The target is maltose O-acetyltransferase from Lactobacillaceae, an enzyme that transfers an acetyl group from acetyl-CoA to sugars. The binding site is a face of strands and loops, with nonpolar side chains such as tryptophan, methionine and leucine lying among polar ones.

Target sequence: MTEIDKLKNRDWYYFLDDEVAARKAFAATKCAEFNAISPSNPDQQMQKAKELLGSYGERLSLQAPIHFDYGKNIHVGNDFLSNYSLTILDMAPVTIGNHVMIGPNVDIYTVNHPMTAAGRRQYLAKALPVTIGNDVWIGGHVSITPGVTIGNNVVIAAGAVVTKDVPDNTLVGGVPAKVIHSLVEK

The binder is a helical miniprotein of 66 residues.

Starting sequence: MSTYERFRELARQWAAKRGFDLDEEEVEVLMEAFSDFSDAQMEEILEKSGGDPDNFWEAMREVMAS

Computed backbone of the complex, before any changes:
């Protein structure tokens, strides 16, 4: 069983493995190409982004710089827009629906490391997918942690750290993020 | 009204269209989601939207993409 097989099975994998590193090298190269293109050439920027992403919809818009672990595990719907400095550690899939806009300096993590020092000394990681629904606004400096599902019609206040699933029709904020307002509780 | 106050009212109306009927404290949390917009960007969003909450999302998108 390869380390990529372990990664795909959501098992602990050795993250210094050559095949894992090759995925990161692919993304590093493509992100560098995207990040080097002048914003006066937005069509050229988006063509490079389309070479990197796993799938995308219509009216894709990303602002440089971008920092992805692989790119090919990122799937976005129609009208996806992100502001500056989007970071996605997509060793597991990150699936984003339609009409999602993301503020600057947002981090989406699929990767975690062991709680034990012994496990960390073995260079182990585990990747859990992140899912984001439709009609979501994510404020700047938000962090989304591995395995989180964010529903539809959600607003995430700037600076929040999302550690648990976020239901449909909610406004959340804080560290850790909590429900501030919900249509169910209105 | 200041640019901020006009933008805040537009954002509140937009949130209400999405089903969020926010009290004053909750609107301040909503405004944290938009805290990275400058005064100039807020003014441009107000102009492009025409102050209409139905146009708010597209106005934000245009300003962010420019």
């Amino acid at each position: 069983m390869t380390e990529i097989d372990k990664l795909k099975n959501r098992d602990w994998y050795y993250f210094l493995d050559d095949e894992v590193a090759a995925r990161k090298a692919f993304a590093a190269t493509k992100c560098a190409e995207f990040n080097a293109i002048s914003p006066s050439n937005p069509d050229q920027q988006m063509q490079k982004a389309k070479e990197l992403l796993g799938s995308y919809g219509e009216r894709l818009s990303l602002q440089a710089p971008i920092h992805f672990d692989y790119g090919k595990n990122i799937h976005v719907g129609n009208d996806f827009l992100s502001n500056y400095s989007l970071t996605i550690l997509d060793m597991a899939p990150v699936t984003i629906g339609n009409h999602v806009m993301i503020g600057p300096n947002v981090d989406i993590y699929t990767v975690n490391h062991p709680m034990t020092a012994a496990g960390r000394r073995q260079y182990l990681a585990k990747a859990l997918p992140v899912t984001i629904g439709n009609d979501v606004w994510i404020g700047g400096h938000v962090s989304i942690t591995p395995g989180v599902t964010i529903g539809n019609n959600v607003v995430i206040a700037a600076g929040a750290v999302v550690t648990k699933d976020v239901p449909d029709n909610t406004l959340v904020g804080g560290v850790p993020a909590k429900v501030i307002h919900s249509l169910v509780e209105k | 009204m200041s640019t901020y106050e006009r933008f805040r009212e537009l954002a509140r109306q937009w949130a209400a269209k999405r089903g969020f009927d926010l009290d004053e404290e909750e609107v301040e949390v909503l405004m944290e989601a938009f805290s990275d917009f400058s005064d100039a960007q807020m003014e441009e969003i107000l102009e492009k939207s025409g102050g209409d909450p139905d146009n708010f999302w597209e106005a934000m998108r245009e300003v962010m993409a420019s």

Binder helix 1 and the following loop lie against target N153, V155 and H181. Helix 2 runs past target I180, L171 and W137, and helix 4 covers target L81, M101 and W137.

All structures here are computed, and the effect of each change is inferred from those predictions, not measured. Each round alters the parent, meaning the best design so far, and is compared with it.

## Round 1: A33E

Binder A33, in helix 2, hydrogen-bonds through its backbone to target W137. With glutamate here, the design is predicted to bind far worse, and the parent stays. The complex has no reliable placement, so new contacts cannot be read. A backbone bond needs a close approach, which probably leaves little room for a long, charged side chain.

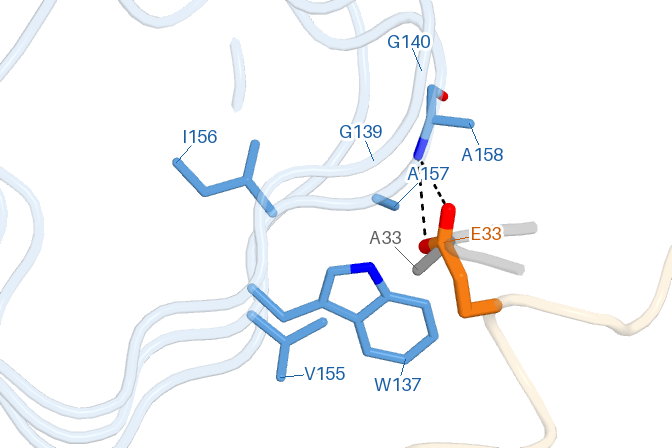
A33E near target W137, V155 and A157, with the old side chain gray, the new one orange and target residues blue. These views use one predicted model apiece and draw its polar contacts as dashes; the text goes by what most predictions agree on, which may be fewer bonds.

## Round 2: M64F

In binder helix 4, M64 rests against target L81 and W137. Phenylalanine is predicted to diminish binding sharply and is dropped. No dependable complex emerges. Both residues are nonpolar, so shape is the likely issue: methionine can bend to fit between its neighbors, whereas a rigid ring cannot.

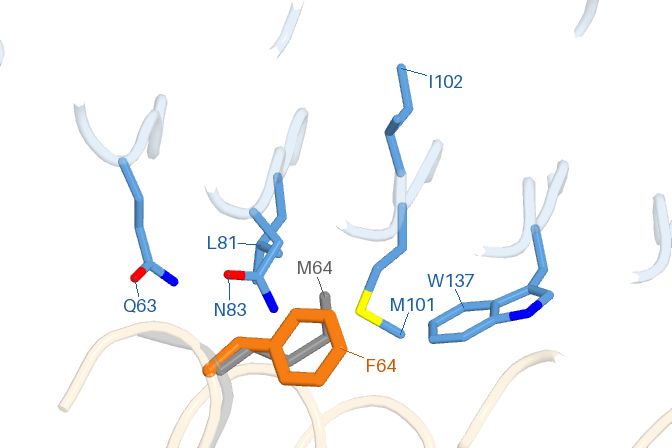
M64F with target L81, N83, M101 and W137.

## Round 3: F20M, E32Q, A65L

Binder F20, in the loop after helix 1, lies against target N153, N169, T170 and H181. Binder E32 in helix 2 only grazes target A157 and A158, and binder A65 in helix 4 brushes target S61, Q63 and L81. Together the changes are predicted to boost binding, and this design becomes the parent.

Binder M20 keeps the phenylalanine's partners, Q32 gains a backbone-to-backbone hydrogen bond with target A158, and L65 packs against target L81. Added nonpolar contact or a closer backbone could each help, but this round cannot apportion the credit.

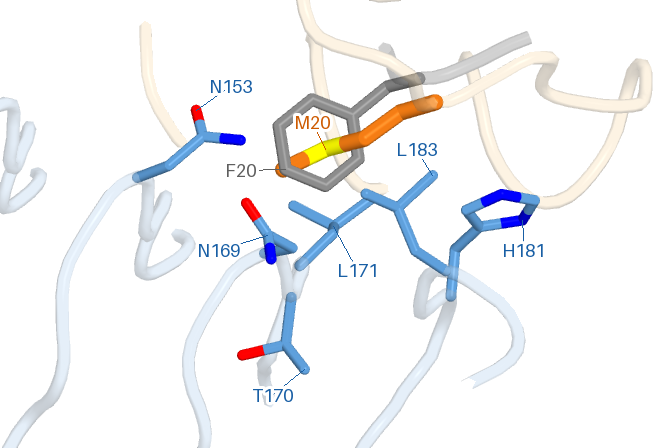
F20M with target N153, N169, T170 and H181.

## Round 4: V29T, D36E, R61Q

Binder V29 in helix 2 contacts target L171 and I180, and the binder's loop residue D36 touches target P104. Binder R61 in helix 4 hydrogen-bonds to the backbone of target R59 and D79 while lying along D79, L81 and M101. The variant is predicted to bind much worse and is set aside.

Its position on the target is uncertain. Threonine brings a hydroxyl into a nonpolar contact, glutamate lengthens an acidic side chain, and glutamine lacks arginine's reach. Any of these could be responsible.

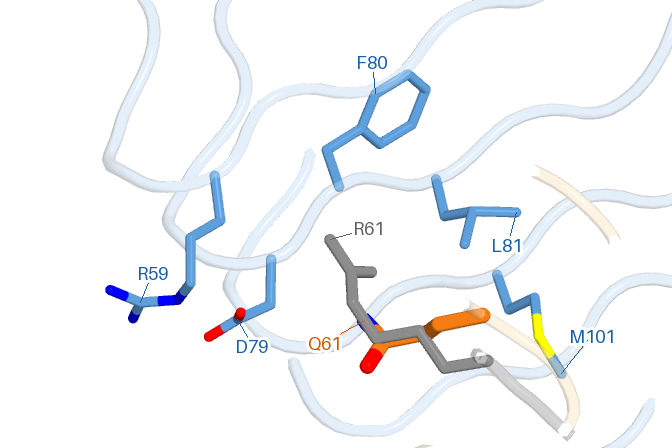
R61Q with target R59, D79, L81 and M101.

## Round 5: L22H, A33K, R61V

Binder L22, a loop residue, sits against target L171 and H181. Binder A33 bonds to target W137, and binder R61 reaches the backbone of target R59 and D79. A large loss of binding is predicted, so the parent is retained.

The model finds no convincing complex. Histidine is more polar than leucine, lysine may crowd position 33, and valine has no side-chain hydrogen-bond donor, but these effects cannot be separated.

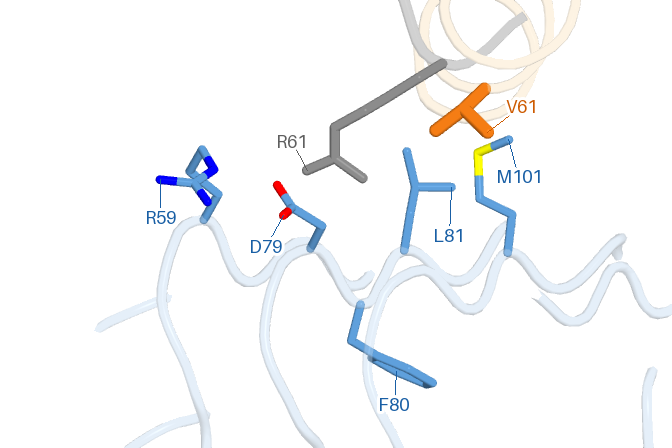
R61V overlaid on the parent's pose, with target R59, D79, L81 and M101.

## Round 6: L30F

Binder L30, in helix 2, touches target L171. The phenylalanine variant is predicted to bind far worse and goes no further. It has no well-defined binding mode. As at position 64, a ring may be too bulky, either displacing the target or disturbing the binder's own helix packing.

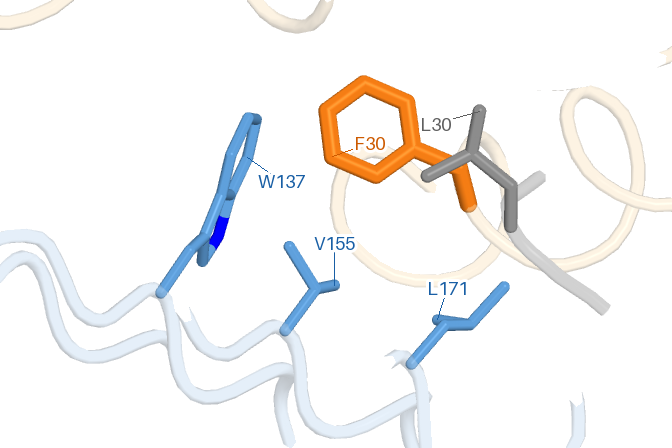
L30F with target W137, V155 and L171.

## Round 7: V29G, Q32R, S35T

Binder V29 covers target L171 and I180, and binder Q32 shares a backbone hydrogen bond with target A158. Binder S35, in the next loop, only skims that same alanine. This combination is predicted to diminish binding greatly and is discarded.

The new contacts are unresolved. Glycine removes a nonpolar side chain and tends to destabilize helices, making it a plausible cause, although the other changes may contribute.

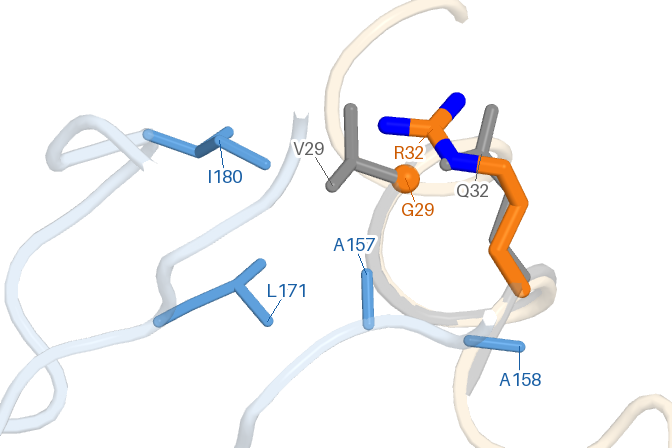
V29G and Q32R with target A157, A158, L171 and I180.

## Round 8: R61L

Binder R61 combines hydrogen bonds to the target's R59 and D79 backbone with packing on target L81 and M101. Leucine alone is predicted to bind much worse, and arginine stays.

No trustworthy pose results. Leucine offers nonpolar surface but cannot reach out and donate hydrogen bonds. The position probably needs both arginine's long stem and its polar tip, which would also fit the glutamine and valine variants.

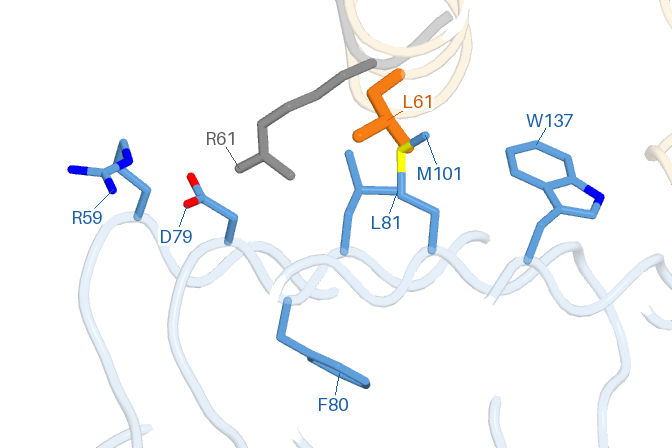
R61L overlaid on the parent's pose, with target R59, D79, L81 and M101.

## Round 9: A33D

Binder A33 holds its backbone close to target W137. Aspartate is predicted to diminish binding severely, leaving the parent unchanged. The binder again cannot be placed with confidence. Although shorter than glutamate or lysine, aspartate still adds bulk and charge to what appears to be a tight space.

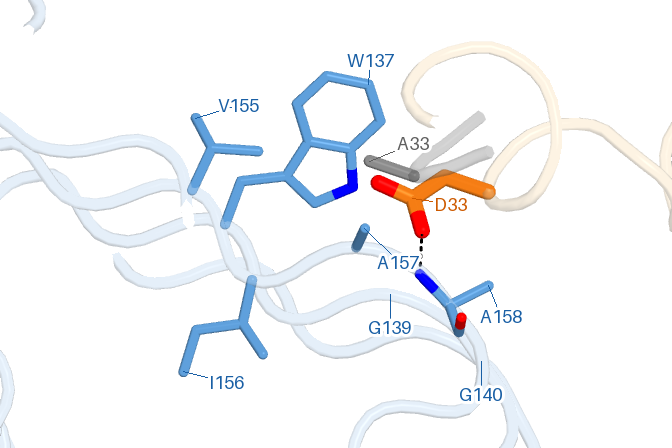
A33D with target W137, G139, V155 and A157.

## Round 10: R18K

In binder helix 1, R18 hydrogen-bonds to the backbone of target D135. It also packs against target N153 and bonds to it through both backbone and side chain. Lysine is predicted to bind far worse and is not kept.

The modelled complex is too uncertain to inspect. Since the positive charge is preserved, the loss probably reflects geometry: arginine's flat guanidinium group can bridge separate acceptors in a way that lysine's compact amine cannot easily match.

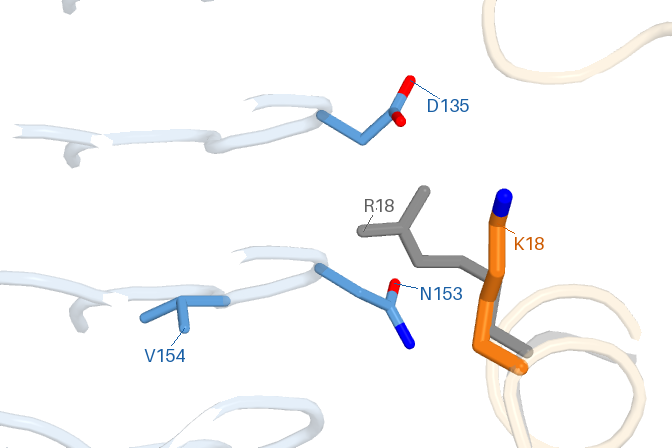
R18K with target D135, N153 and V154.

## Round 11: D36S

Binder D36, in the loop after helix 2, leans on target P104. With serine, the design is predicted to bind better and becomes the new parent.

Binder S36 touches the same proline, so the contacts do not explain the gain. A small neutral residue may be easier than a carboxylate to shield from water here. That would fit round 4, although D36E was not tested alone.

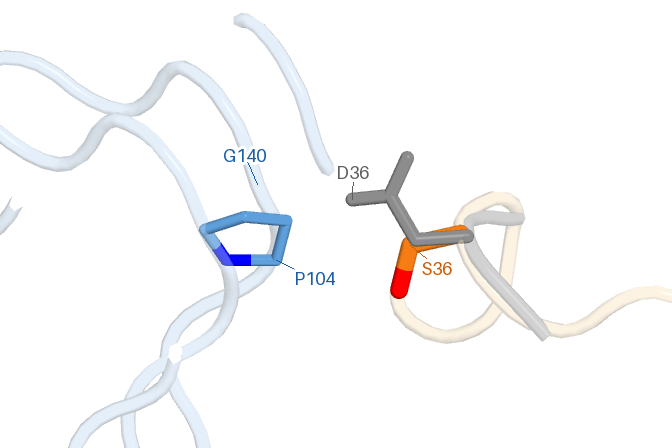
D36S with target P104 and G140.

## Round 12: A16F

Binder A16, in helix 1, has no consistent contact with the target. Phenylalanine is predicted to boost binding, and it is carried forward in the parent. Binder F16 makes no steady target contact either. An indirect effect on the binder's fold is possible, but the interface offers no explanation.

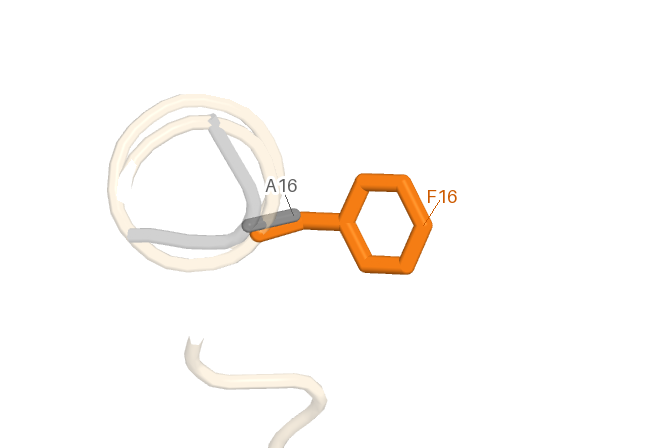
A16F, with no target residue near enough to be drawn.

## Round 13: R18F, A33V, F34E

Binder R18 bonds to target D135 and N153. In binder helix 2, A33 bonds to target W137 and F34 packs against it. The result is predicted to bind much worse, so none of these changes survives.

No clear docking arrangement remains. Position 18 loses its side-chain donors, position 33 gains a branched side chain, and position 34 puts charge beside a tryptophan. Each is a reasonable suspect, and none is isolated.

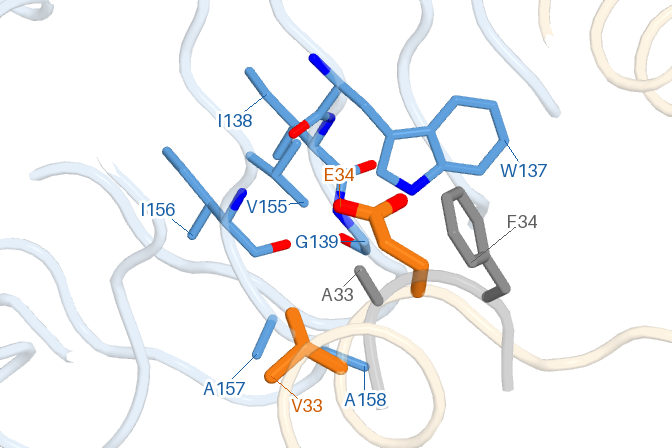
A33V and F34E overlaid on the parent's pose, with target W137, G139, V155 and A157.

## Round 14: L65A

Binder L65 packs against target L81, and this change restores the starting alanine. The reversal is predicted to diminish binding markedly, so leucine remains.

Binder A65 makes only glancing contact with target S61 and L81. Elsewhere, binder M20 loses target N153 and N169, and binder M60 loses target W137. The leucine therefore seems to help seat the whole binder, which suggests that it contributed to the gain in round 3.

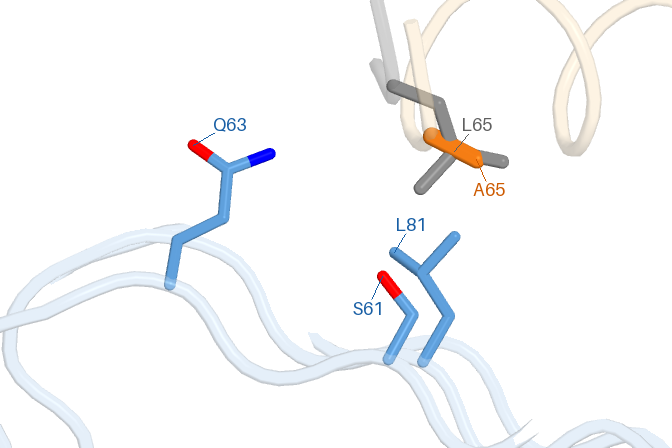
L65A with target S61, Q63 and L81.

## Round 15: E26R

Binder E26, in helix 2, lies against target I180 and H181 and hydrogen-bonds to the histidine. The arginine variant is predicted to bind far worse and is rejected.

Binder R26 still packs on target I180 and bonds to its backbone, but contact with H181 disappears. Binder M20 also loses target N169. Glutamate can accept a hydrogen bond from histidine, and arginine's new bond apparently does not make up for losing that pairing.

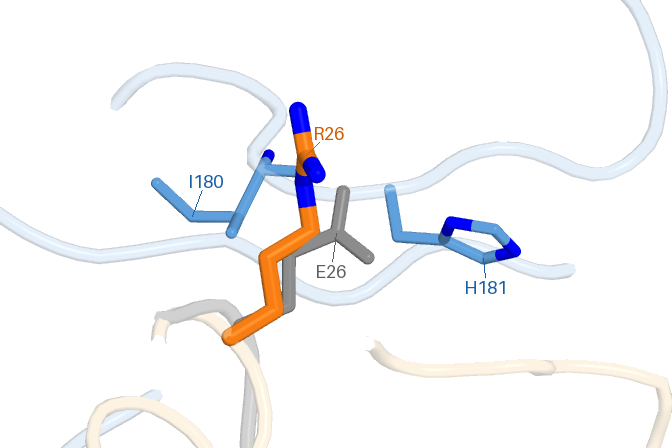
E26R with target I180 and H181.

## Round 16: V29A

Binder V29 rests on target L171 and I180. Trimming it to alanine is predicted to diminish binding steeply, and valine is retained.

The prediction gives no firm placement. Alanine suits helices well, so lost nonpolar contact is a likelier cause than a weakened helix. The earlier threonine and glycine variants also reduced nonpolar surface here.

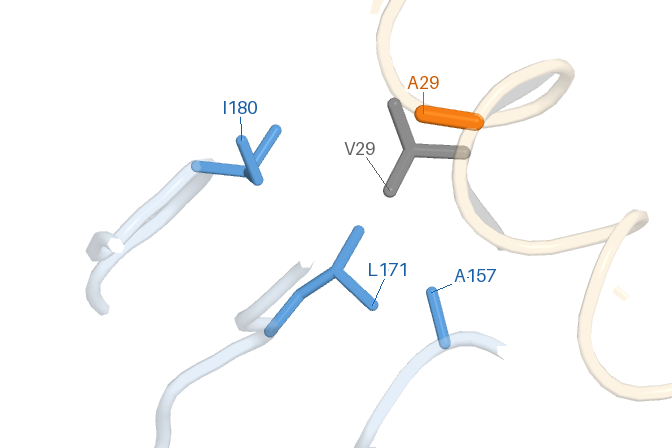
V29A overlaid on the parent's pose, with target A157, L171 and I180.

## Round 17: Q32R, F34V, R61E

Binder Q32 bonds to the backbone of target A158, and binder F34 lies against target W137. In this parent, binder R61 bonds to the backbone of target R59 and packs on L81 and M101. The design is predicted to bind much worse, and the parent stands.

No reliable contacts can be assigned. Valine offers the tryptophan less surface, while glutamate removes arginine's donors and brings negative charge near target D79. Either could matter, and Q32R's share is unknown.

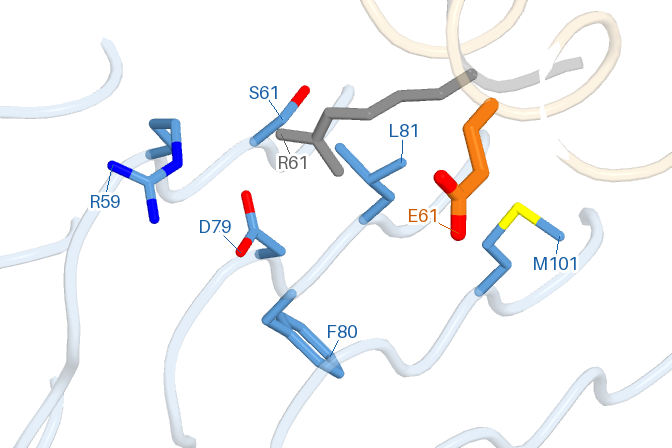
R61E with target R59, D79, L81 and M101.

## Round 18: Q32E

Binder Q32, with its backbone bond to target A158, reverts to the starting glutamate. Predicted binding is essentially unchanged, and the parent keeps glutamine. Binder E32 loses the bond and only grazes target A157 and A158. That bond thus seems to add little, making E32Q an unlikely driver of round 3.

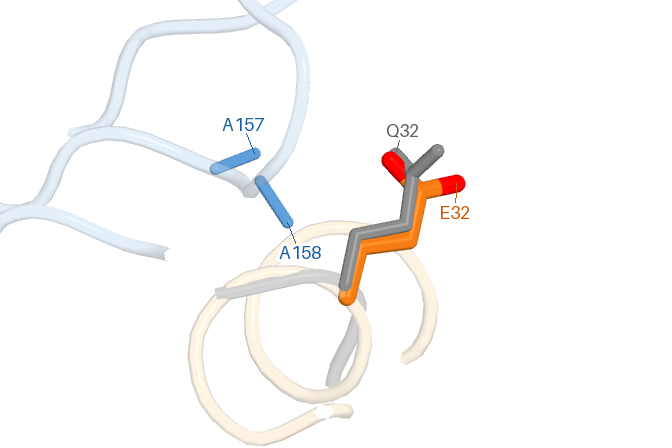
Q32E with target A157 and A158.

## The final design

The best design comes from round 12 and carries A16F, F20M, E32Q, D36S and A65L. It is predicted to bind far better than the start, with a confidently modelled interface.

Final sequence: MSTYERFRELARQWAFKRGMDLDEEEVEVLMQAFSSFSDAQMEEILEKSGGDPDNFWEAMREVMLS

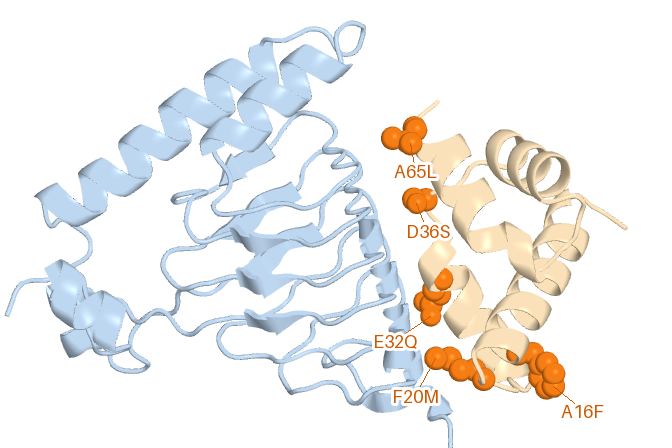
The final complex, with the target pale blue, the binder pale orange and side chains that differ from the start as orange spheres.

## What this target wants

The predictions favor closely fitted nonpolar side chains along the strands. Binder V29 covers target L171 and I180, while binder M64 and L65 cover target L81. Binder F34, F37, W57, M60 and M64 surround target W137, although only M64 among them was changed alone. Binder position 33 favors a small alanine beside that tryptophan.

Around this core, the predictions favor specific polar partners: binder R18 for target D135 and N153, binder E26 for target H181, and binder R61 for the backbone of target R59. Serine is preferred to aspartate at binder position 36, and position 32 accepts glutamine or glutamate. Binder F16 helps for reasons that remain unclear, and M20 was never tested separately.

The changes to avoid, by these predictions, are bulk or charge at binder position 33, phenylalanine at 30 or 64, smaller side chains at 29 or 65, charge reversal at 26, and loss of arginine at 18 or 61, even when the charge is kept, as in R18K.